User: What is the target, and where does the binder meet it?

Advisor: It is a YrhB domain-containing protein from Alphaproteobacteria, possibly just one domain. The site spans strands, loops and helices, mixing aromatic and aliphatic side chains with several glutamates.

User: The target sequence is: MLTQDDAVALAKQHVFRLDPDFVVYAEPIVSGDFGWVFGYESNEFLRTENSGDMLAGNAPLLVERQTGAIHTLGTASPVEFYVENYLRTGDPHSSDCD

The starting nanobody, numbered sequentially rather than by an antibody scheme, is: QVQLVESGGGLVRPGGSLRLSCAASGSISGIFFFGWYRQAPGKQRELVARIFIGGSTNYADSVKGRFTISRDNAKNAVYLQMNSLKPEDTAVYYCNALNYDYGMAVYWGQGTQVTVSS

Computed backbone of the complex, before any changes:
């Protein structure tokens, strides 16, 4: 079982591979028995405060509590939609209806 | 699309207090944090305070112990209580918010002037 600090560290490693300037907000957007959802942003944006959507289209990351596996969510729906799909099917992007 | 409207700026003497307000409207169900930033003439904009959805807060070192950020979920508003004001606190203060639904997006208010002068 991972701690929140473990999950943040894994998310940081994940976004660093995307771009060394990316940083993760340690505060989760949502959390639960499944794990955590984190947002991330460029360090440049955090420092410069440029207006508008700096990392347009960046989707939050779901980190599993049990395994540390990371799922990139989507941008077409609210975060809760992707989390519900994950809880139901193991895949945040499932189109399977219940 | 979040709309942010600041109020409460003004002229105050050193040692005085002001309370800034930021009212949020629009698609506000997915707000991850609110923040207050400030920009003095000739300087870069800097973070003053931030409050996250879970209630945790961050403050710039220069304002710790003097400023307090808070939010009222019923009114969809965020506040910055500024005490023991100093001339170096003079700046335009901006409210911002980060929304996490439909992709991460940051929204800014128009700003409100705070002037600390004798």
């Amino acid at each position: 079982m991972l701690t929140q600090d473990d999950a943040v560290a894994l998310a940081k490693q994940h976004v660093f591979r995307l771009d060394p300037d990316f940083v993760v907000y340690a505060e989760p957007i949502v959390s639960g028995d499944f794990g955590w959802v984190f947002g991330y942003e460029s360090n440049e944006f955090l420092r410069t405060e440029n207006s508008g959507d700096m990392l347009a289209g960046n989707a939050p990351l779901l980190v599993e509590r049990q395994t540390g596996a990371i799922h990139t969510l989507g941008t077409a729906s609210p975060v809760e939609f992707y989390v519900e799909n994950y809880l139901r099917t193991g895949d945040p992007h499932s189109s399977d209806c219940d | 699309q979040v709309q942010l409207v600041e109020s409460g700026g003004g002229l105050v003497r050193p040692g005085g207090s002001l309370r800034l307000s930021c009212a949020a409207s629009g698609s506000i169900s997915g707000i991850f944090f609110f923040g207050w930033y400030r920009q003095a003439p000739g300087k870069q904009r800097e973070l003053v305070a931030r409050i996250f959805i879970g209630g945790s807060t961050n403050y710039a070192d220069s304002v710790k112990g003097r400023f307090t950020i808070s939010r009222d979920n019923a009114k969809n508003a965020v506040y910055l209580q500024m005490n023991s004001l100093k001339p170096e606190d003079t700046a335009v203060y901006y409210c911002n918010a980060l929304n996490y639904d439909y992709g991460m997006a940051v929204y800014w208010g128009q700003g409100t002037q705070v002037t600390v002068s004798s």

How do they fit together?

Advisor: The starting nanobody has no reliable pose, so its residues have no contacts to report. All structures and outcomes here are computed, and real binding may differ.

User: Assume Gly103Phe is introduced in the binder's CDR3. Is binding predicted to drop?

Advisor: Yes, it is predicted to drop. The pose stays uncertain, so contacts cannot say why.

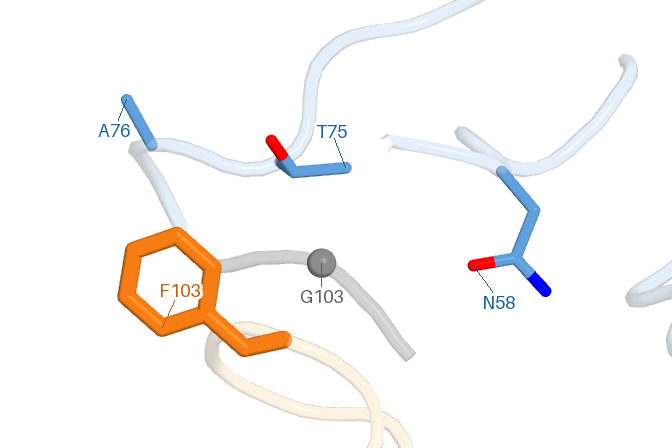
Gly103Phe near target Asn58, Thr75 and Ala76, with the old side chain gray, the new one orange and target residues blue. These views use one predicted model apiece and draw its polar contacts as dashes; the text counts only contacts that most of the models share.

User: Is Leu98Phe, also in CDR3, likely to hurt the interaction?

Advisor: Yes, it likely hurts. The larger, aromatic side chain brings no dependable pose, and the cause is unclear.

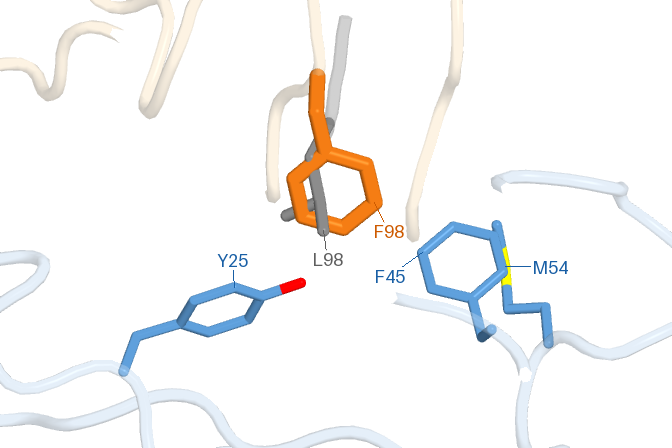
Leu98Phe with target Tyr25, Phe45 and Met54.

User: Does the Gly54Ser/Met104Asp variant, spanning CDR2 and CDR3, enhance binding?

Advisor: No, predicted binding falls. The nanobody remains unplaced, and neither polar substitution can be singled out.

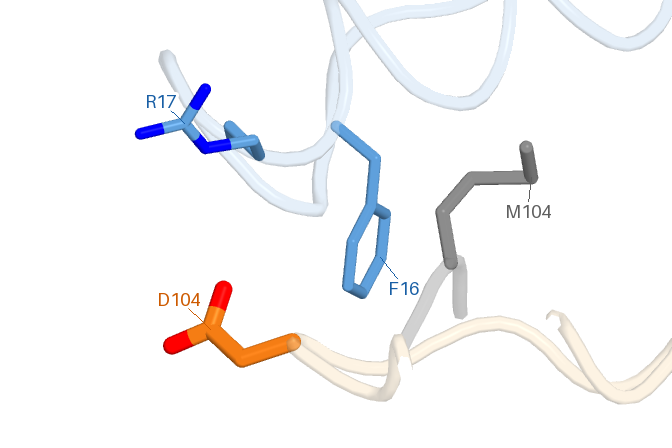
Met104Asp with target Phe16 and Arg17, the old binder overlaid on the new pose.

User: Rate Phe32Glu in CDR1: helps, hurts, or neutral?

Advisor: Hurts, by prediction. Trading a ring for a negative charge leaves the docking unresolved.

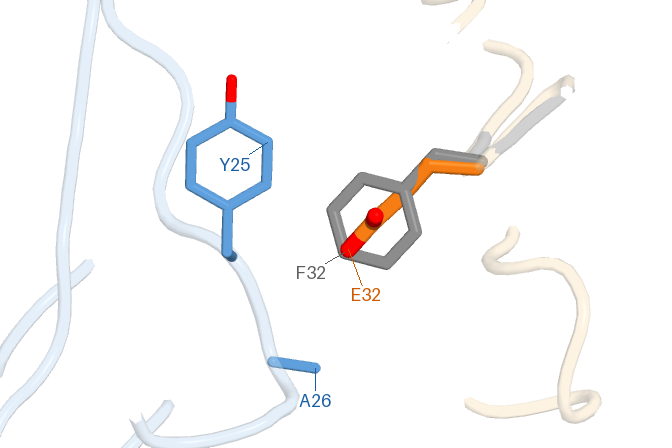
Phe32Glu with target Tyr25 and Ala26, the old binder overlaid on the new pose.

User: Is binding impaired by Tyr100Leu/Asp101Leu in CDR3?

Advisor: Yes, it is predicted to be impaired. The two leucines make the loop more hydrophobic but yield no trustworthy interface to interpret.

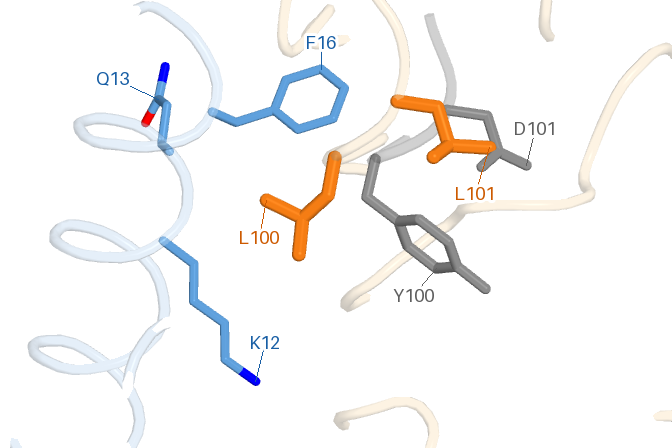
Tyr100Leu/Asp101Leu with target Lys12, Gln13 and Phe16, the old binder overlaid on the new pose.

User: Assume Phe32His is introduced. Is binding predicted to drop?

Advisor: Yes, it is, again without a settled pose. Both polar replacements fare worse than phenylalanine, hinting that this position prefers a nonpolar side chain. The starting design remains the parent sequence.

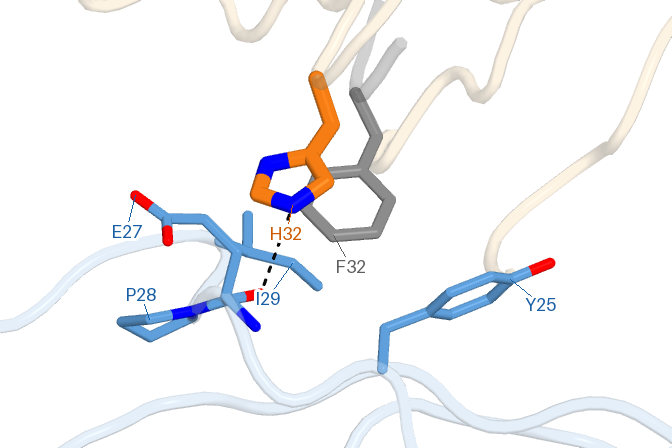
Phe32His with target Tyr25, Glu27, Pro28 and Ile29.

User: Tyr100 has no defined partners either. Is Tyr100Trp likely to hurt the interaction?

Advisor: No, it should help, and a well-defined pose appears. Trp100 lies against target Tyr25, Ile29, Gly39, Tyr40 and Pro60. Glycine has no side chain, so Gly39 plausibly leaves a hollow that the broad indole fills better than tyrosine. This variant becomes the parent sequence.

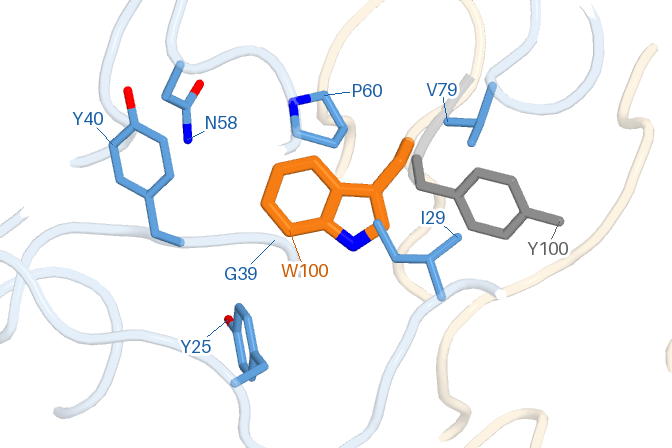
Tyr100Trp with target Tyr25, Ile29, Gly39, Tyr40, Asn58, Pro60 and Val79.

User: Does the Leu98Met/Tyr102Ser variant enhance binding?

Advisor: In the parent sequence, Leu98 touches target Phe45, while Tyr102 rests on target Ala76, Ser77 and Pro78, its backbone hydrogen-bonded to that of Ser77. The variant greatly reduces predicted binding, and the pose dissolves. Serine could keep the backbone bond but cannot cover that loop as a ring does, though Leu98Met may share the blame.

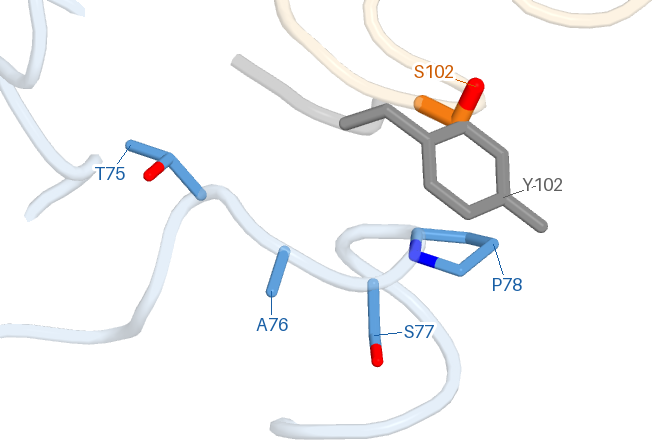
Tyr102Ser with target Thr75, Ala76, Ser77 and Pro78.

User: Rate Phe32Val/Tyr102Arg: helps, hurts, or neutral?

Advisor: Phe32 lies against target Tyr25, Glu27 and Ile29, and Tyr102 covers target Ala76 to Pro78. The pair is predicted to hurt badly, leaving no credible pose. Both variants lacking Tyr102 lose the interface, which suggests its ring matters, but each carries a second mutation.

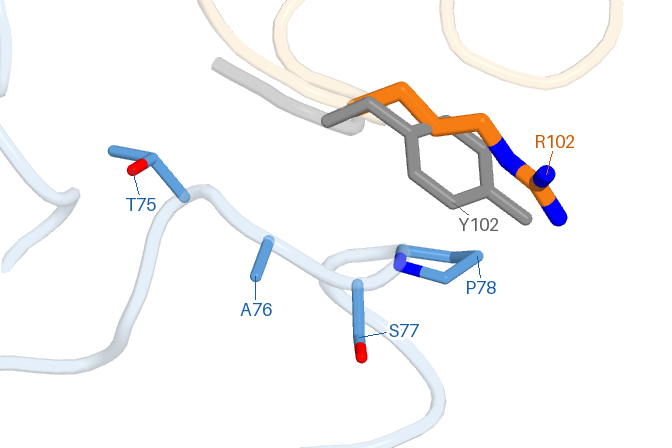
Tyr102Arg with target Thr75, Ala76, Ser77 and Pro78.

User: Is binding impaired by Ser56Thr/Met104Pro?

Advisor: Ser56 in CDR2 hydrogen-bonds to target Glu27, and Met104 contacts target Glu41, Phe45 and Met54. Far from being impaired, predicted binding is greatly enhanced. Thr56 keeps the hydrogen bond, Pro104 retains only Met54, and binder Val106 gains contact with target Ser51 and Met54. Proline may stiffen CDR3 in a suitable shape, although threonine's share cannot be separated. Both mutations join the parent sequence.

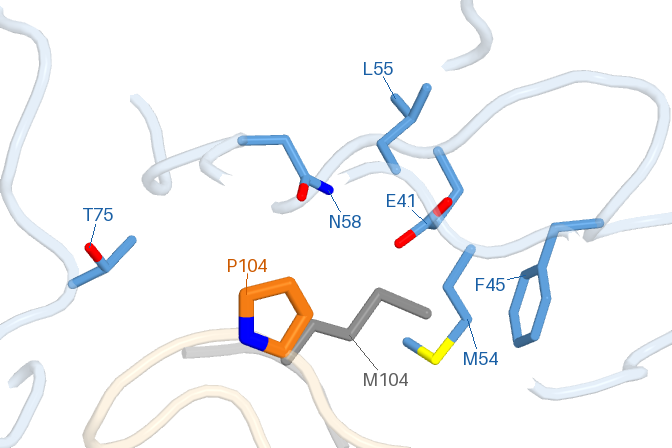
Met104Pro with target Glu41, Phe45, Met54, Leu55, Asn58 and Thr75.

User: Assume Ile53Val is introduced in CDR2. Is binding predicted to drop?

Advisor: Ile53 only grazes target Glu27, Pro28 and Ile29. Binding is predicted to stay about level. Valine still brushes Pro28 and Ile29, so the missing carbon probably contributes little. The parent sequence keeps isoleucine.

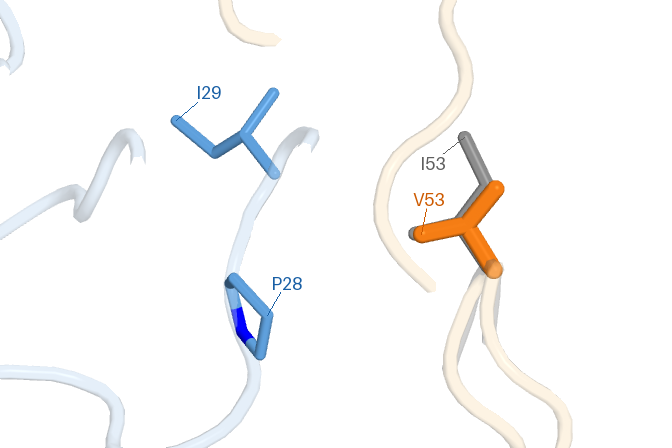
Ile53Val with target Pro28 and Ile29.

User: Is Trp100Tyr/Asp101Phe likely to hurt the interaction?

Advisor: Trp100 occupies the patch around target Gly39, while Asp101 touches target Pro78 and hydrogen-bonds to the backbone of Val79. The pair likely hurts severely, and the pose becomes unreliable. That fits the starting design's uncertain pose with Tyr100, though phenylalanine also lacks aspartate's hydrogen-bonding side chain.

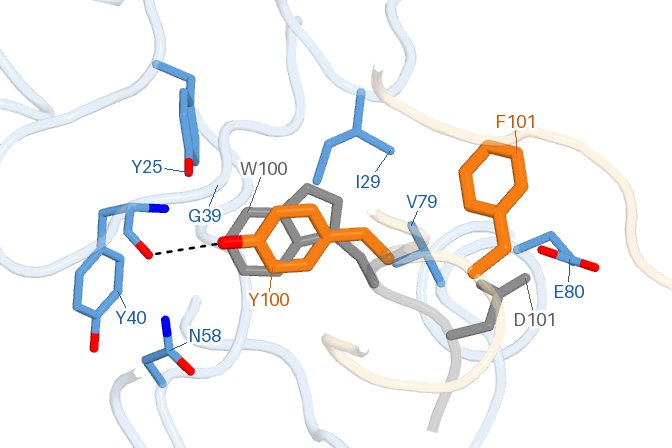
Trp100Tyr/Asp101Phe with target Tyr25, Ile29, Gly39, Tyr40, Asn58, Val79 and Glu80.

User: Does the Pro104Arg variant enhance binding?

Advisor: Pro104 currently touches just target Met54. Arginine sharply reduces predicted binding. It keeps that contact and adds a salt bridge with target Glu41 and a hydrogen bond to the backbone of target Leu55. However, binder Asn96 loses its hydrogen bond to target Glu49, Leu98 leaves target Phe45, and Trp100 leaves target Tyr40. A long, flexible residue may unsettle the loop, costing more than its new bonds repay.

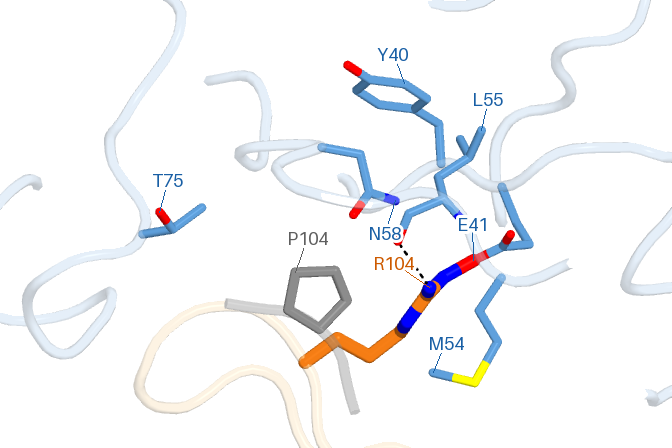
Pro104Arg with target Tyr40, Glu41, Met54, Leu55, Asn58 and Thr75.

User: Rate Phe32Ile/Phe33Tyr in CDR1: helps, hurts, or neutral?

Advisor: Both phenylalanines contact target Tyr25, and Phe32 also reaches target Glu27 and Ile29. The pair is predicted to help. Ile32 keeps Tyr25 and Ile29, and Tyr33 keeps Tyr25. Binder Ser29 now meets target Glu80 and hydrogen-bonds to its backbone, while Thr56 settles against target Glu27.

Binder Gly54 loses a backbone hydrogen bond to Glu27, and the Asn96 bond and Leu98 contact with Phe45 disappear here too, so those two seem dispensable. A compact hydrophobe at 32 may let CDR1 seat better, but neither mutation is tested alone. Both enter the parent sequence.

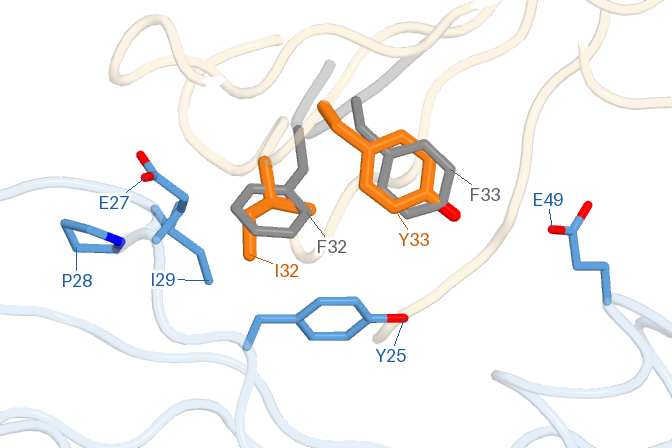
Phe32Ile/Phe33Tyr with target Tyr25, Glu27, Pro28, Ile29 and Glu49.

User: Is binding impaired by Phe34Tyr/Ala105Ser?

Advisor: Phe34 has no consistent target partner, and Ala105 only skims target Met54. Predicted binding is impaired, although the replacements have the same contacts. Binder Ser29 trades its bond to the backbone of target Glu80 for one to the side chain, and Val106 loses contact with target Phe45. The added hydroxyls may shift the loops indirectly. The parent sequence stays unchanged.

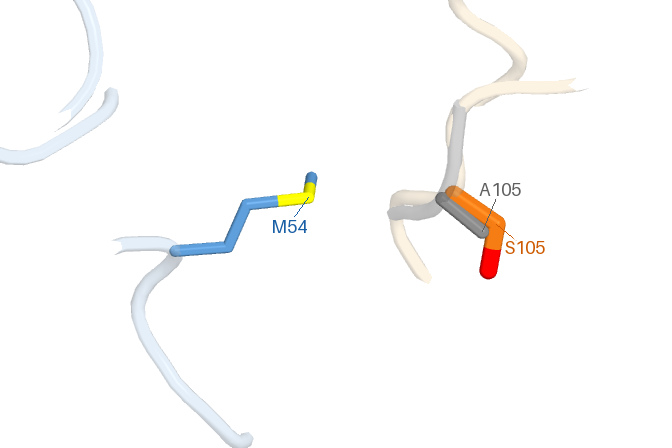
Ala105Ser with target Met54.

User: Assume Arg50His/Gly54Ile is introduced in CDR2. Is binding predicted to drop?

Advisor: Arg50 forms a salt bridge with target Glu49, and Gly54 lightly touches target Glu27. Binding is predicted to drop steeply, with no clear pose remaining. Histidine is shorter and mostly uncharged, so it probably cannot sustain the bridge, and isoleucine may crowd or strain the loop. Either could be responsible.

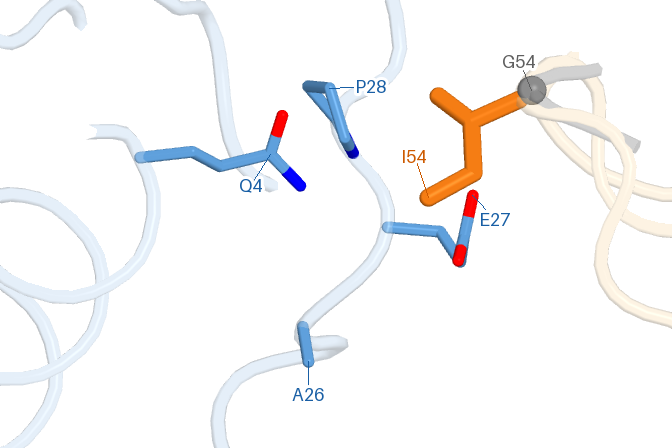
Gly54Ile with target Gln4, Ala26, Glu27 and Pro28, the variant overlaid on the earlier design's pose.

User: Which design is best overall?

Advisor: The one carrying Phe32Ile/Phe33Tyr/Ser56Thr/Tyr100Trp/Met104Pro. It has a confidently modelled interface and is predicted to bind far better than the start.

Its sequence is: QVQLVESGGGLVRPGGSLRLSCAASGSISGIIYFGWYRQAPGKQRELVARIFIGGTTNYADSVKGRFTISRDNAKNAVYLQMNSLKPEDTAVYYCNALNWDYGPAVYWGQGTQVTVSS

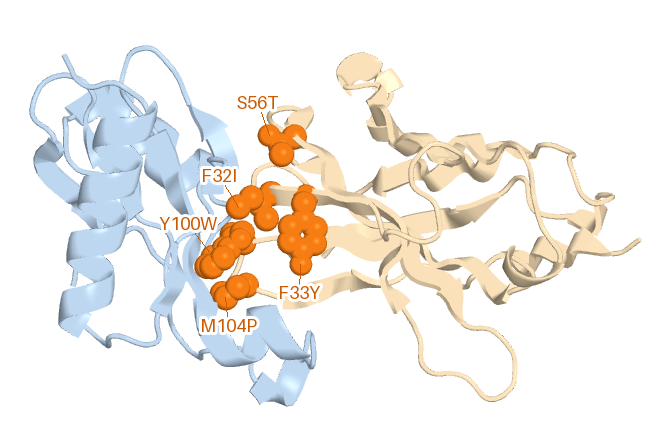
The final complex, with the target pale blue, the binder pale orange and side chains that differ from the start as orange spheres.

User: What does this target want from a binder?

Advisor: The predictions favor a large aromatic anchor at binder position 100, where tryptophan contacts target Tyr25, Ile29, Gly39, Tyr40, Glu41, Asn58 and Pro60. Beside it, Asp101 and Tyr102 hold the target's Ala76 to Val79 stretch through packing and hydrogen bonds to its backbone. Hydrophobic and aromatic binder residues Ile32, Tyr33, Phe52 and Leu98 surround target Tyr25, while Val106 covers target Phe45 and Met54.

The target's glutamates suit hydroxyls and a positive charge: binder Arg50 and framework Tyr37 engage Glu49, Thr56 engages Glu27, and Ser29 bonds to the backbone of Glu80. Proline is favored at binder position 104, probably for loop shape, while 53 tolerates isoleucine or valine.

The predictions argue against tyrosine at 100, arginine at 104 despite its salt bridge and, from the starting design only, polar residues at 32 or phenylalanine at 98 or 103. Replacing Arg50, Gly54, Asp101 or Tyr102, or adding hydroxyls at 34 and 105, also looks risky, though that evidence comes only from paired mutations.